A minibinder against a Bacillaceae DUF1878 protein

The surface this binder covers, on a DUF1878 domain-containing protein from Bacillaceae, runs along the target's first helix, over the following loop and onto part of the next helix. It is a strip of nonpolar side chains edged by charged and polar ones, and the 90-residue minibinder meets it with its first and third helices. None of these binders has been made or tested, so structures and binding effects are all predictions.

Target sequence: MDEVLKRLEKLEYYQRLMAEMIPDEGYPFHRLIIQGGLSEEEVQAFLLLCDRLSKKFEKQKAEGFVYHTPLFKEFKNELHPKLEVKEVVESCLAQELYPALMYHFKKSL

Starting binder: NPPPGTPAGRRRAREVRRRTVAFIDAVSGDIRTLRDDFGFDTDGIKALAEEKRAAVLASEDPDEMVSLLEYLVANFFKYVQALLEAHKNQ

Here is the predicted structure of the unmutated complex.
Amino acid sequence: MDEVLKRLEKLEYYQRLMAEMIPDEGYPFHRLIIQGGLSEEEVQAFLLLCDRLSKKFEKQKAEGFVYHTPLFKEFKNELHPKLEVKEVVESCLAQELYPALMYHFKKSL
Amino acid sequence: NPPPGTPAGRRRAREVRRRTVAFIDAVSGDIRTLRDDFGFDTDGIKALAEEKRAAVLASEDPDEMVSLLEYLVANFFKYVQALLEAHKNQ
């Protein structure tokens, strides 16, 4: 494992994020990534979590029974330790990342 | 990691240097955007990018090259955060 290359890959990821942030102030989630020191792999893990929870949410809605508390509890329990729940929910909404799920979580804040 | 005095070590150092310089050149483009499109005073961060670019080109140590880049990124992120804060207050 080449730690110098890992550090460089993380910085190159941050450059891509910052390039998007500069033309448009609507990227508060990108800011949280960099502030928290998250790697691209850690962000992908977060997105997979959201994807899984979104599928559960939509299935529950289709069945007429949405159990909001267990979904939100699972989200909080698995969230990266450098990410704060309120900030993540609000920044994801601002960037239209998982808007149905995050709007629902916002009610539980 | 390959030893620095070997052909593999030299290839690694050249690759890291090339990627680091390319990164700094992309940041320099972002710095110009901040000046040209938003009117932000970028003289300090531009000078830092030029200084770090020169230091990377002079370095033979990939760890040093990436450390120089990390320092530049931390300072550039401060400029990006300042821009975001200014727009938030509009």
């Amino acid at each position: 494992m080449d730690e110098v290359l890992k550090r460089l890959e993380k910085l190159e990821y941050y450059q891509r994020l910052m390039a998007e942030m500069i033309p448009d102030e609507g990227y508060p989630f990108h800011r949280l990534i960099i502030q928290g020191g998250l790697s691209e792999e850690e962000v992908q893990a977060f997105l997979l979590l959201c994807d899984r929870l979104s599928k559960k949410f939509e299935k529950q809605k289709a069945e007429g029974f949405v159990y909001h508390t267990p979904l939100f509890k699972e989200f909080k329990n698995e969230l990266h330790p450098k990410l704060e729940v309120k900030e993540v929910v609000e920044s994801c909404l601002a960037q239209e990342l998982y808007p149905a799920l995050m709007y629902h979580f916002k009610k539980s804040l | 990691n390959p030893p620095p005095g070997t052909p593999a070590g030299r290839r690694r150092a050249r690759e890291v240097r090339r990627r680091t310089v390319a990164f700094i050149d992309a940041v320099s483009g972002d710095i110009r955007t901040l000046r040209d499109d938003f009117g932000f005073d970028t003289d300090g961060i531009k000078a830092l990018a030029e200084e770090k670019r020169a230091a990377v080109l002079a370095s033979e140590d990939p760890d040093e090259m990436v450390s120089l880049l990390e320092y530049l990124v931390a300072n550039f992120f401060k400029y990006v955060q300042a821009l975001l804060e200014a727009h938030k207050n509009q």

Each trial alters the running best, initially the starting binder, and is compared with it. Changes carry forward only when they improve on it.

Trial 1 changes Phe23 to Thr in the binder's first helix, where the ring lies against the target's Leu11, Glu12 and Gln15. The variant is predicted to bind better and becomes the running best. Threonine keeps only the Glu12 and Gln15 contacts, but the binder's Val27 now reaches target Gln15, and its Asp30 hydrogen bonds to that glutamine and touches target Ala19. The smaller side chain probably lets the helices settle closer together.

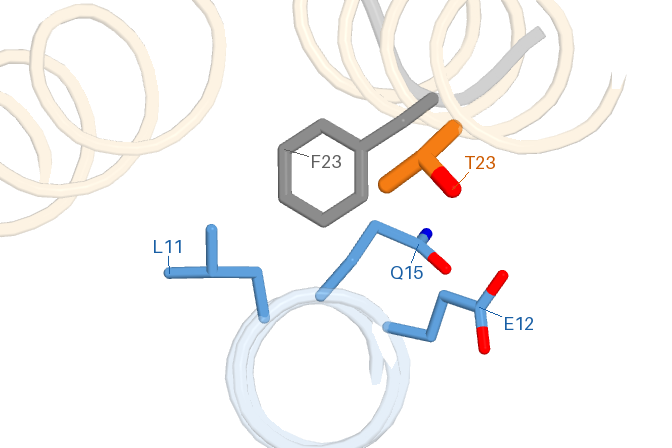
Phe23 to Thr, with the old side chain in gray, the new one in orange, and the target's Leu11, Glu12 and Gln15 in blue. Throughout, dashed lines are the polar contacts of just the one model drawn; the text goes by what most predictions agree on, which may be fewer bonds.

Trial 2 changes Thr23 to Val and, in the third helix, Asp63 to Glu. The threonine touches target Glu12 and Gln15, and the aspartate forms a salt bridge with target Arg7. Predicted binding is about the same, so neither change is kept. Both new residues retain those partners, as suits their similar shape or charge. Some contacts elsewhere disappear at no evident net cost, including the hydrogen bond from binder Asp30 to target Gln15.

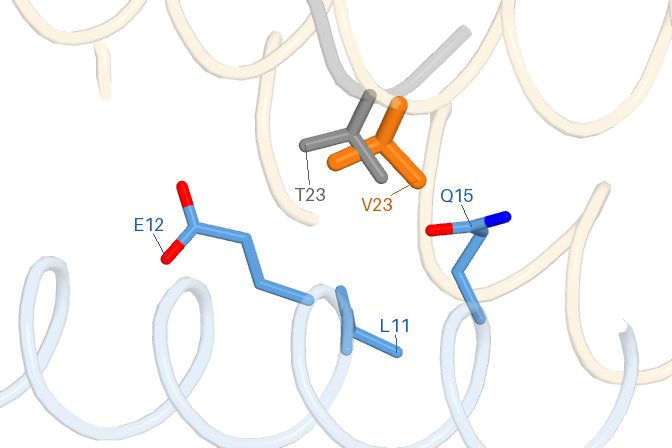
Thr23 to Val beside the target's Leu11, Glu12 and Gln15.

Trial 3 changes Phe76 to Trp and Phe77 to Met in the third helix. The first ring rests on the target's Met18 and Ile22, the second on the target's Met18, Ile34 and Gln35. This pair is inferior by the score. Tryptophan keeps the same partners, while methionine reaches only Met18. Losing the ring that spans two target helices is a plausible cause, though tryptophan's bulk may contribute.

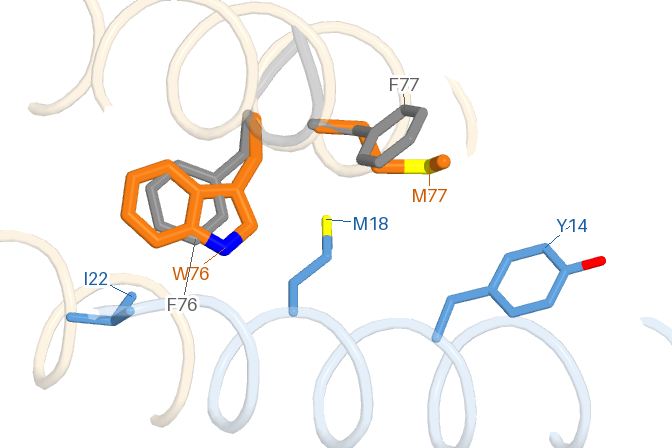
Phe76 to Trp and Phe77 to Met near target Tyr14, Met18 and Ile22, with the old binder overlaid on the new pose.

Trial 4 changes the binder's Leu34 to Ile and Leu84 to Ile. Both face the target's loop, the first at Ile22 and the second at Pro23, Asp24 and Glu25. The result is superior by the score, and both changes carry forward. The old contacts persist, binder Ile84 adds target Met21, and the binder's Leu83 and His87 gain contact with target Pro23. Branching nearer the backbone may fit this loop more snugly, but neither change can be credited alone.

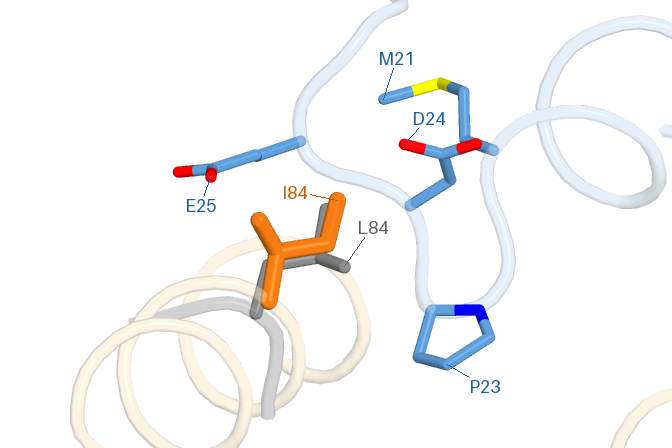
Leu84 to Ile among the target's Met21, Pro23, Asp24 and Glu25.

Trial 5 changes Asp30 to Lys, replacing the first-helix residue that hydrogen bonds to target Gln15 and touches target Ala19 and Ile22. It is predicted to bind worse. Lysine keeps the latter two contacts, but its hydrogen bond goes to the backbone of Ala19. A short acceptor seems to suit the space beside the glutamine better than a long, positive donor.

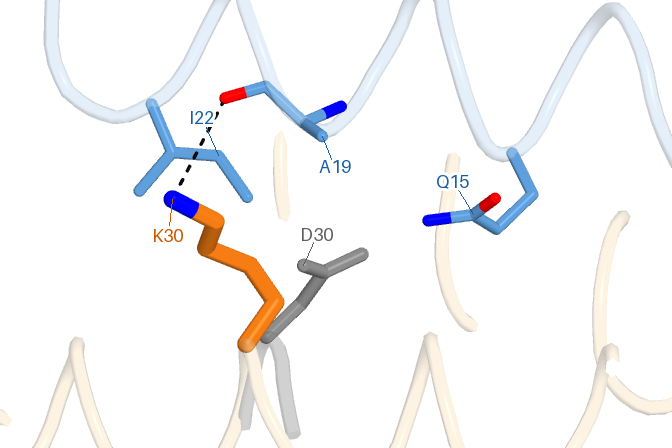
Asp30 to Lys with the target's Gln15, Ala19 and Ile22.

Trial 6 changes Arg19 to Lys and His87 to Trp. The arginine, in the first helix, lies on target Leu8 and forms a salt bridge with target Glu12; the histidine, late in the third, touches target Pro23. By the score, the variant is inferior. The Leu8 and Pro23 contacts survive, but the salt bridge does not. Lysine's shorter reach may be responsible, although its effect cannot be separated from tryptophan's.

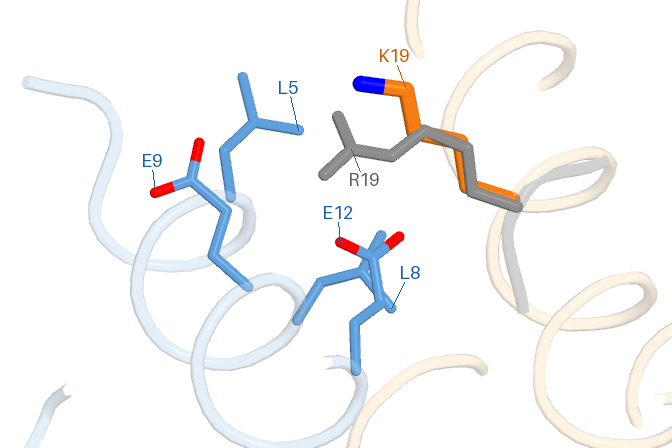
Arg19 to Lys near the target's Leu5, Leu8, Glu9 and Glu12.

Trial 7 changes Val16 to Leu in the first helix and Glu70 to Tyr in the third. The valine touches target Val4, while the glutamate pairs with target Arg7 and leans on target Leu11. The variant is predicted to bind far worse. It has no reliable modelled placement, so its contacts cannot be read. Tyrosine cannot supply the charge for that salt bridge, and either larger side chain might crowd the interface.

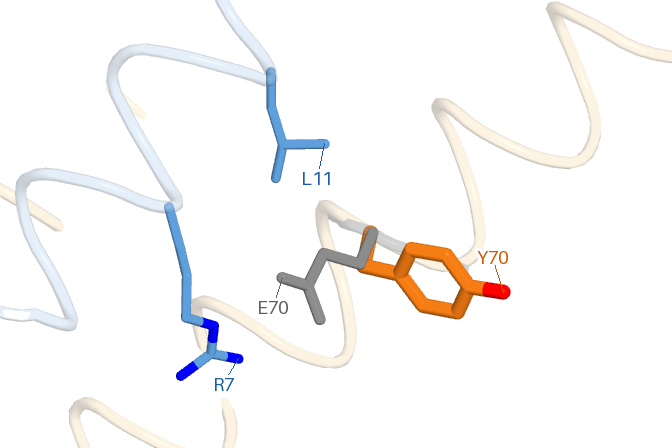
Glu70 to Tyr by target Arg7 and Leu11, with the variant overlaid on the earlier design's pose.

Trial 8 changes Leu83 to Tyr, at a third-helix position that rests on target Pro23. This design is inferior by the score. Tyrosine only grazes target Ile22, and the binder's Phe38 and Ile84 also lose contact with the proline. The long, rigid ring probably disturbs the fit around the whole loop.

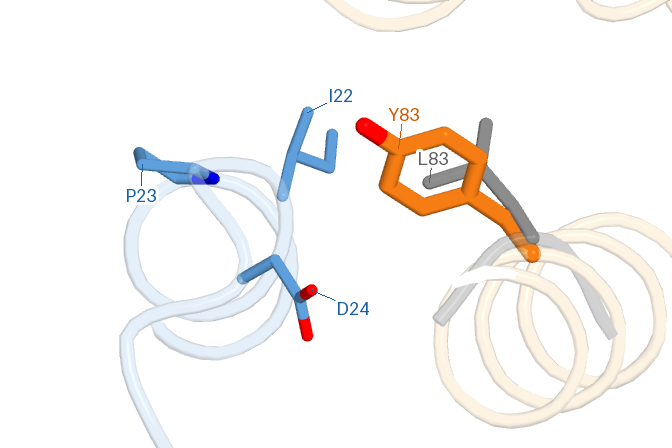
Leu83 to Tyr beside the target's Ile22, Pro23 and Asp24.

Trial 9 changes Ala26 to Ser in the first helix and Gln81 to Glu in the third, where the old residues touch target Gln15 and Arg31, respectively. The score is essentially level, and the running best stands. Both contacts remain, and glutamate adds a salt bridge to Arg31 and a hydrogen bond to target Gln35. These polar interactions may only repay the cost of shedding water.

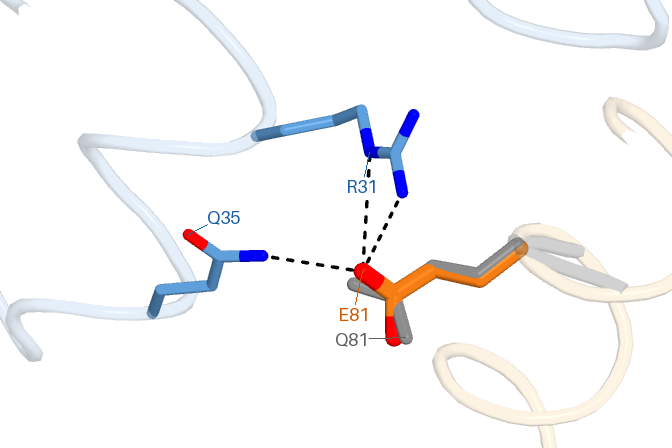
Gln81 to Glu with the target's Arg31 and Gln35.

Trial 10 changes Leu69 to Trp, where the third helix meets target Leu11. The variant is predicted to bind worse. Tryptophan keeps that contact and adds target Gln15, so the contacts do not explain the result. It may be too bulky for the space between the helices.

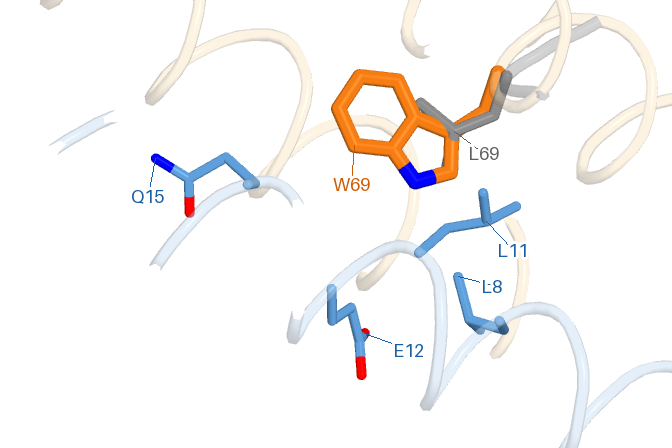
Leu69 to Trp near the target's Leu8, Leu11, Glu12 and Gln15.

Trial 11 changes Val66 to Asn and Ile84 to Val, toward opposite ends of the third helix. The old valine nestles among target Val4, Arg7 and Leu8, and the isoleucine covers target Met21 and Pro23 through Glu25. The pair is far inferior by the score, and how it sits on the target is uncertain. Asparagine may bury a polar amide in a largely nonpolar patch, while the shorter residue at 84 may leave a gap.

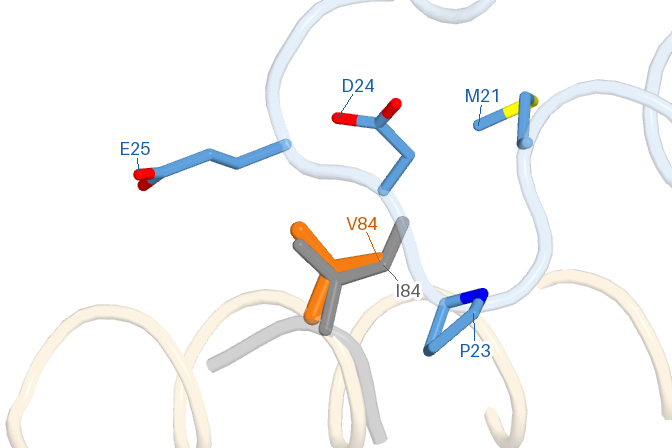
Ile84 to Val by target Met21, Pro23, Asp24 and Glu25, with the variant superimposed on the earlier design's pose.

Trial 12 changes the binder's Val21 to Ile, at a first-helix position with no consistent target contact. Predicted binding hardly moves, and the change is dropped. Isoleucine finds no lasting partner either, which probably explains why its extra carbon matters so little.

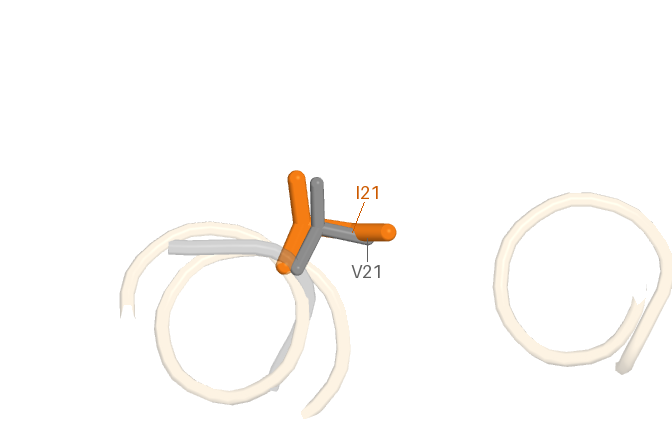
Val21 to Ile, with no target residue near enough to draw.

Trial 13 changes Arg19 to Phe and Val73 to Leu. The arginine touches target Leu8 and pairs with target Glu12, and the third-helix valine sits on target Leu11 and Tyr14. This variant is predicted to bind far worse. Phenylalanine keeps Leu8 without the salt bridge, and leucine trades Tyr14 for target Met18. As in trial 6, the lost charge pair is a likely contributor, but again a second change could share the blame.

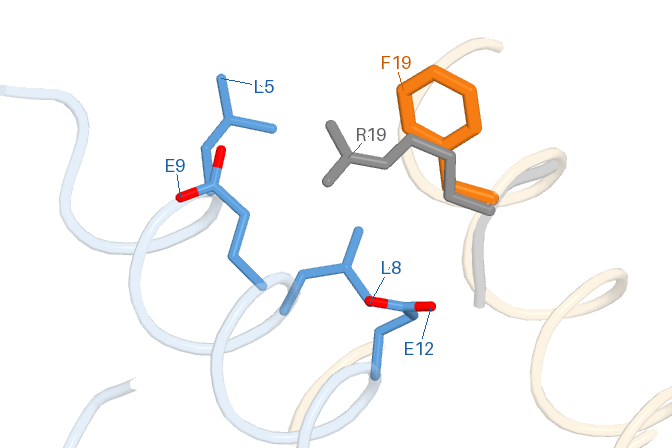
Arg19 to Phe near the target's Leu5, Leu8, Glu9 and Glu12.

Trial 14 changes Asp30 to Ile and Val66 to Gln. The aspartate engages target Gln15, Ala19 and Ile22, and the valine meets target Val4, Arg7 and Leu8. By the score the design is far inferior, with no dependable bound arrangement. Isoleucine's side chain cannot hydrogen bond, and glutamine, like asparagine before it, brings an amide to a greasy patch. Either could account for the drop.

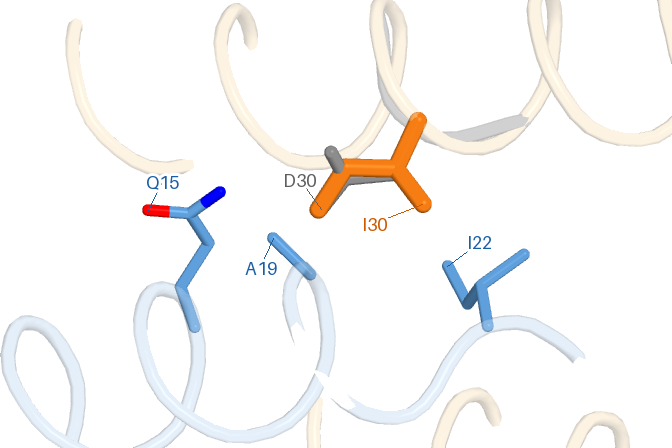
Asp30 to Ile by target Gln15, Ala19 and Ile22, with the variant placed on the earlier design's pose.

Trial 15 changes only Asp30 to Leu, again replacing the hydrogen bond partner of target Gln15. The variant is predicted to bind worse. Leucine still touches target Ala19 and Ile22, but the bond is gone, and binder Val27 also parts from Gln15. Together with the lysine result, this suggests a preference for aspartate. Its small size or charge may matter too, since trial 2 loses the same bond without a net penalty.

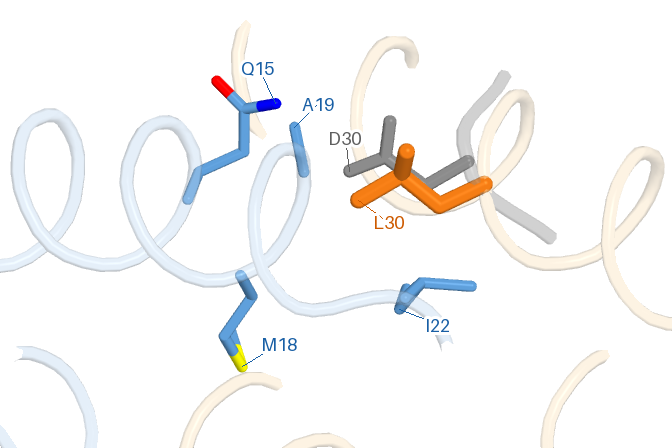
Asp30 to Leu with the target's Gln15, Met18, Ala19 and Ile22.

Trial 16 changes Val27 to Ile in the first helix and Gln81 to Leu in the third, where the old residues touch target Gln15 and Arg31, respectively. The pair is superior by the score and is kept. Each new residue has the same partner, while binder Thr23 loses target Glu12 and binder Leu83 loses target Pro23, so the contacts offer no clear explanation. Added nonpolar surface at either position could help.

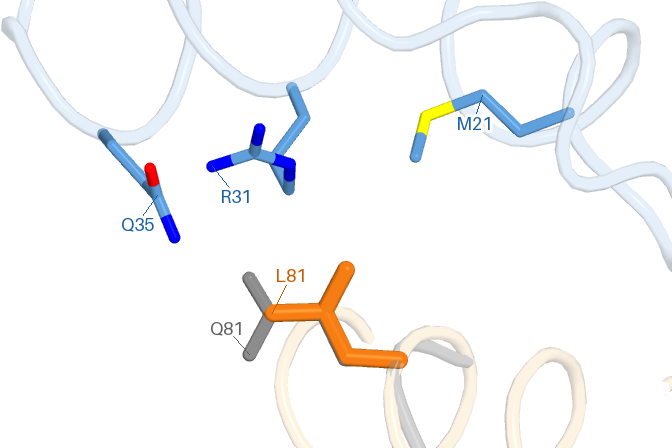
Gln81 to Leu beside the target's Met21, Arg31 and Gln35.

The best design overall is that of trial 16, which is predicted to bind far better than the start. It combines Phe23 to Thr, Val27 to Ile, Leu34 to Ile, Gln81 to Leu and Leu84 to Ile.

Final binder: NPPPGTPAGRRRAREVRRRTVATIDAISGDIRTIRDDFGFDTDGIKALAEEKRAAVLASEDPDEMVSLLEYLVANFFKYVLALIEAHKNQ

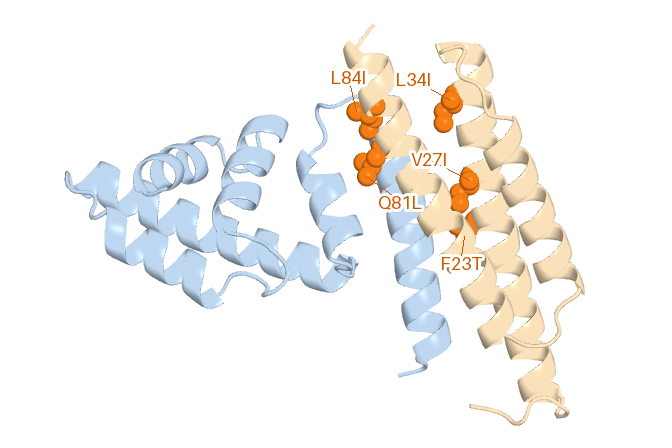
The whole final complex, with the target in pale blue, the binder in pale orange, and side chains that differ from the start as orange spheres.

Along this target's first helix, the predictions favor modest nonpolar side chains at binder positions 16, 66, 69 and 73, flanked by complementary charges: binder Arg19 for target Glu12, and acids at 63 and 70 for target Arg7. Around target Gln15, they favor a small branched residue at binder position 23 and aspartate at 30. Farther along, the binder's Phe76 and Phe77 cover target Met18, and its Ile34 and Ile84 fit the loop. These, like its Ile27 and Leu81, have support only from paired changes.

The clearest things to avoid in the binder, by these predictions, are large aromatics at 23, 69 and 83, and lysine or leucine at 30. The paired trials also caution against polar amides at 66 and against giving up the salt bridges at 19 and 70.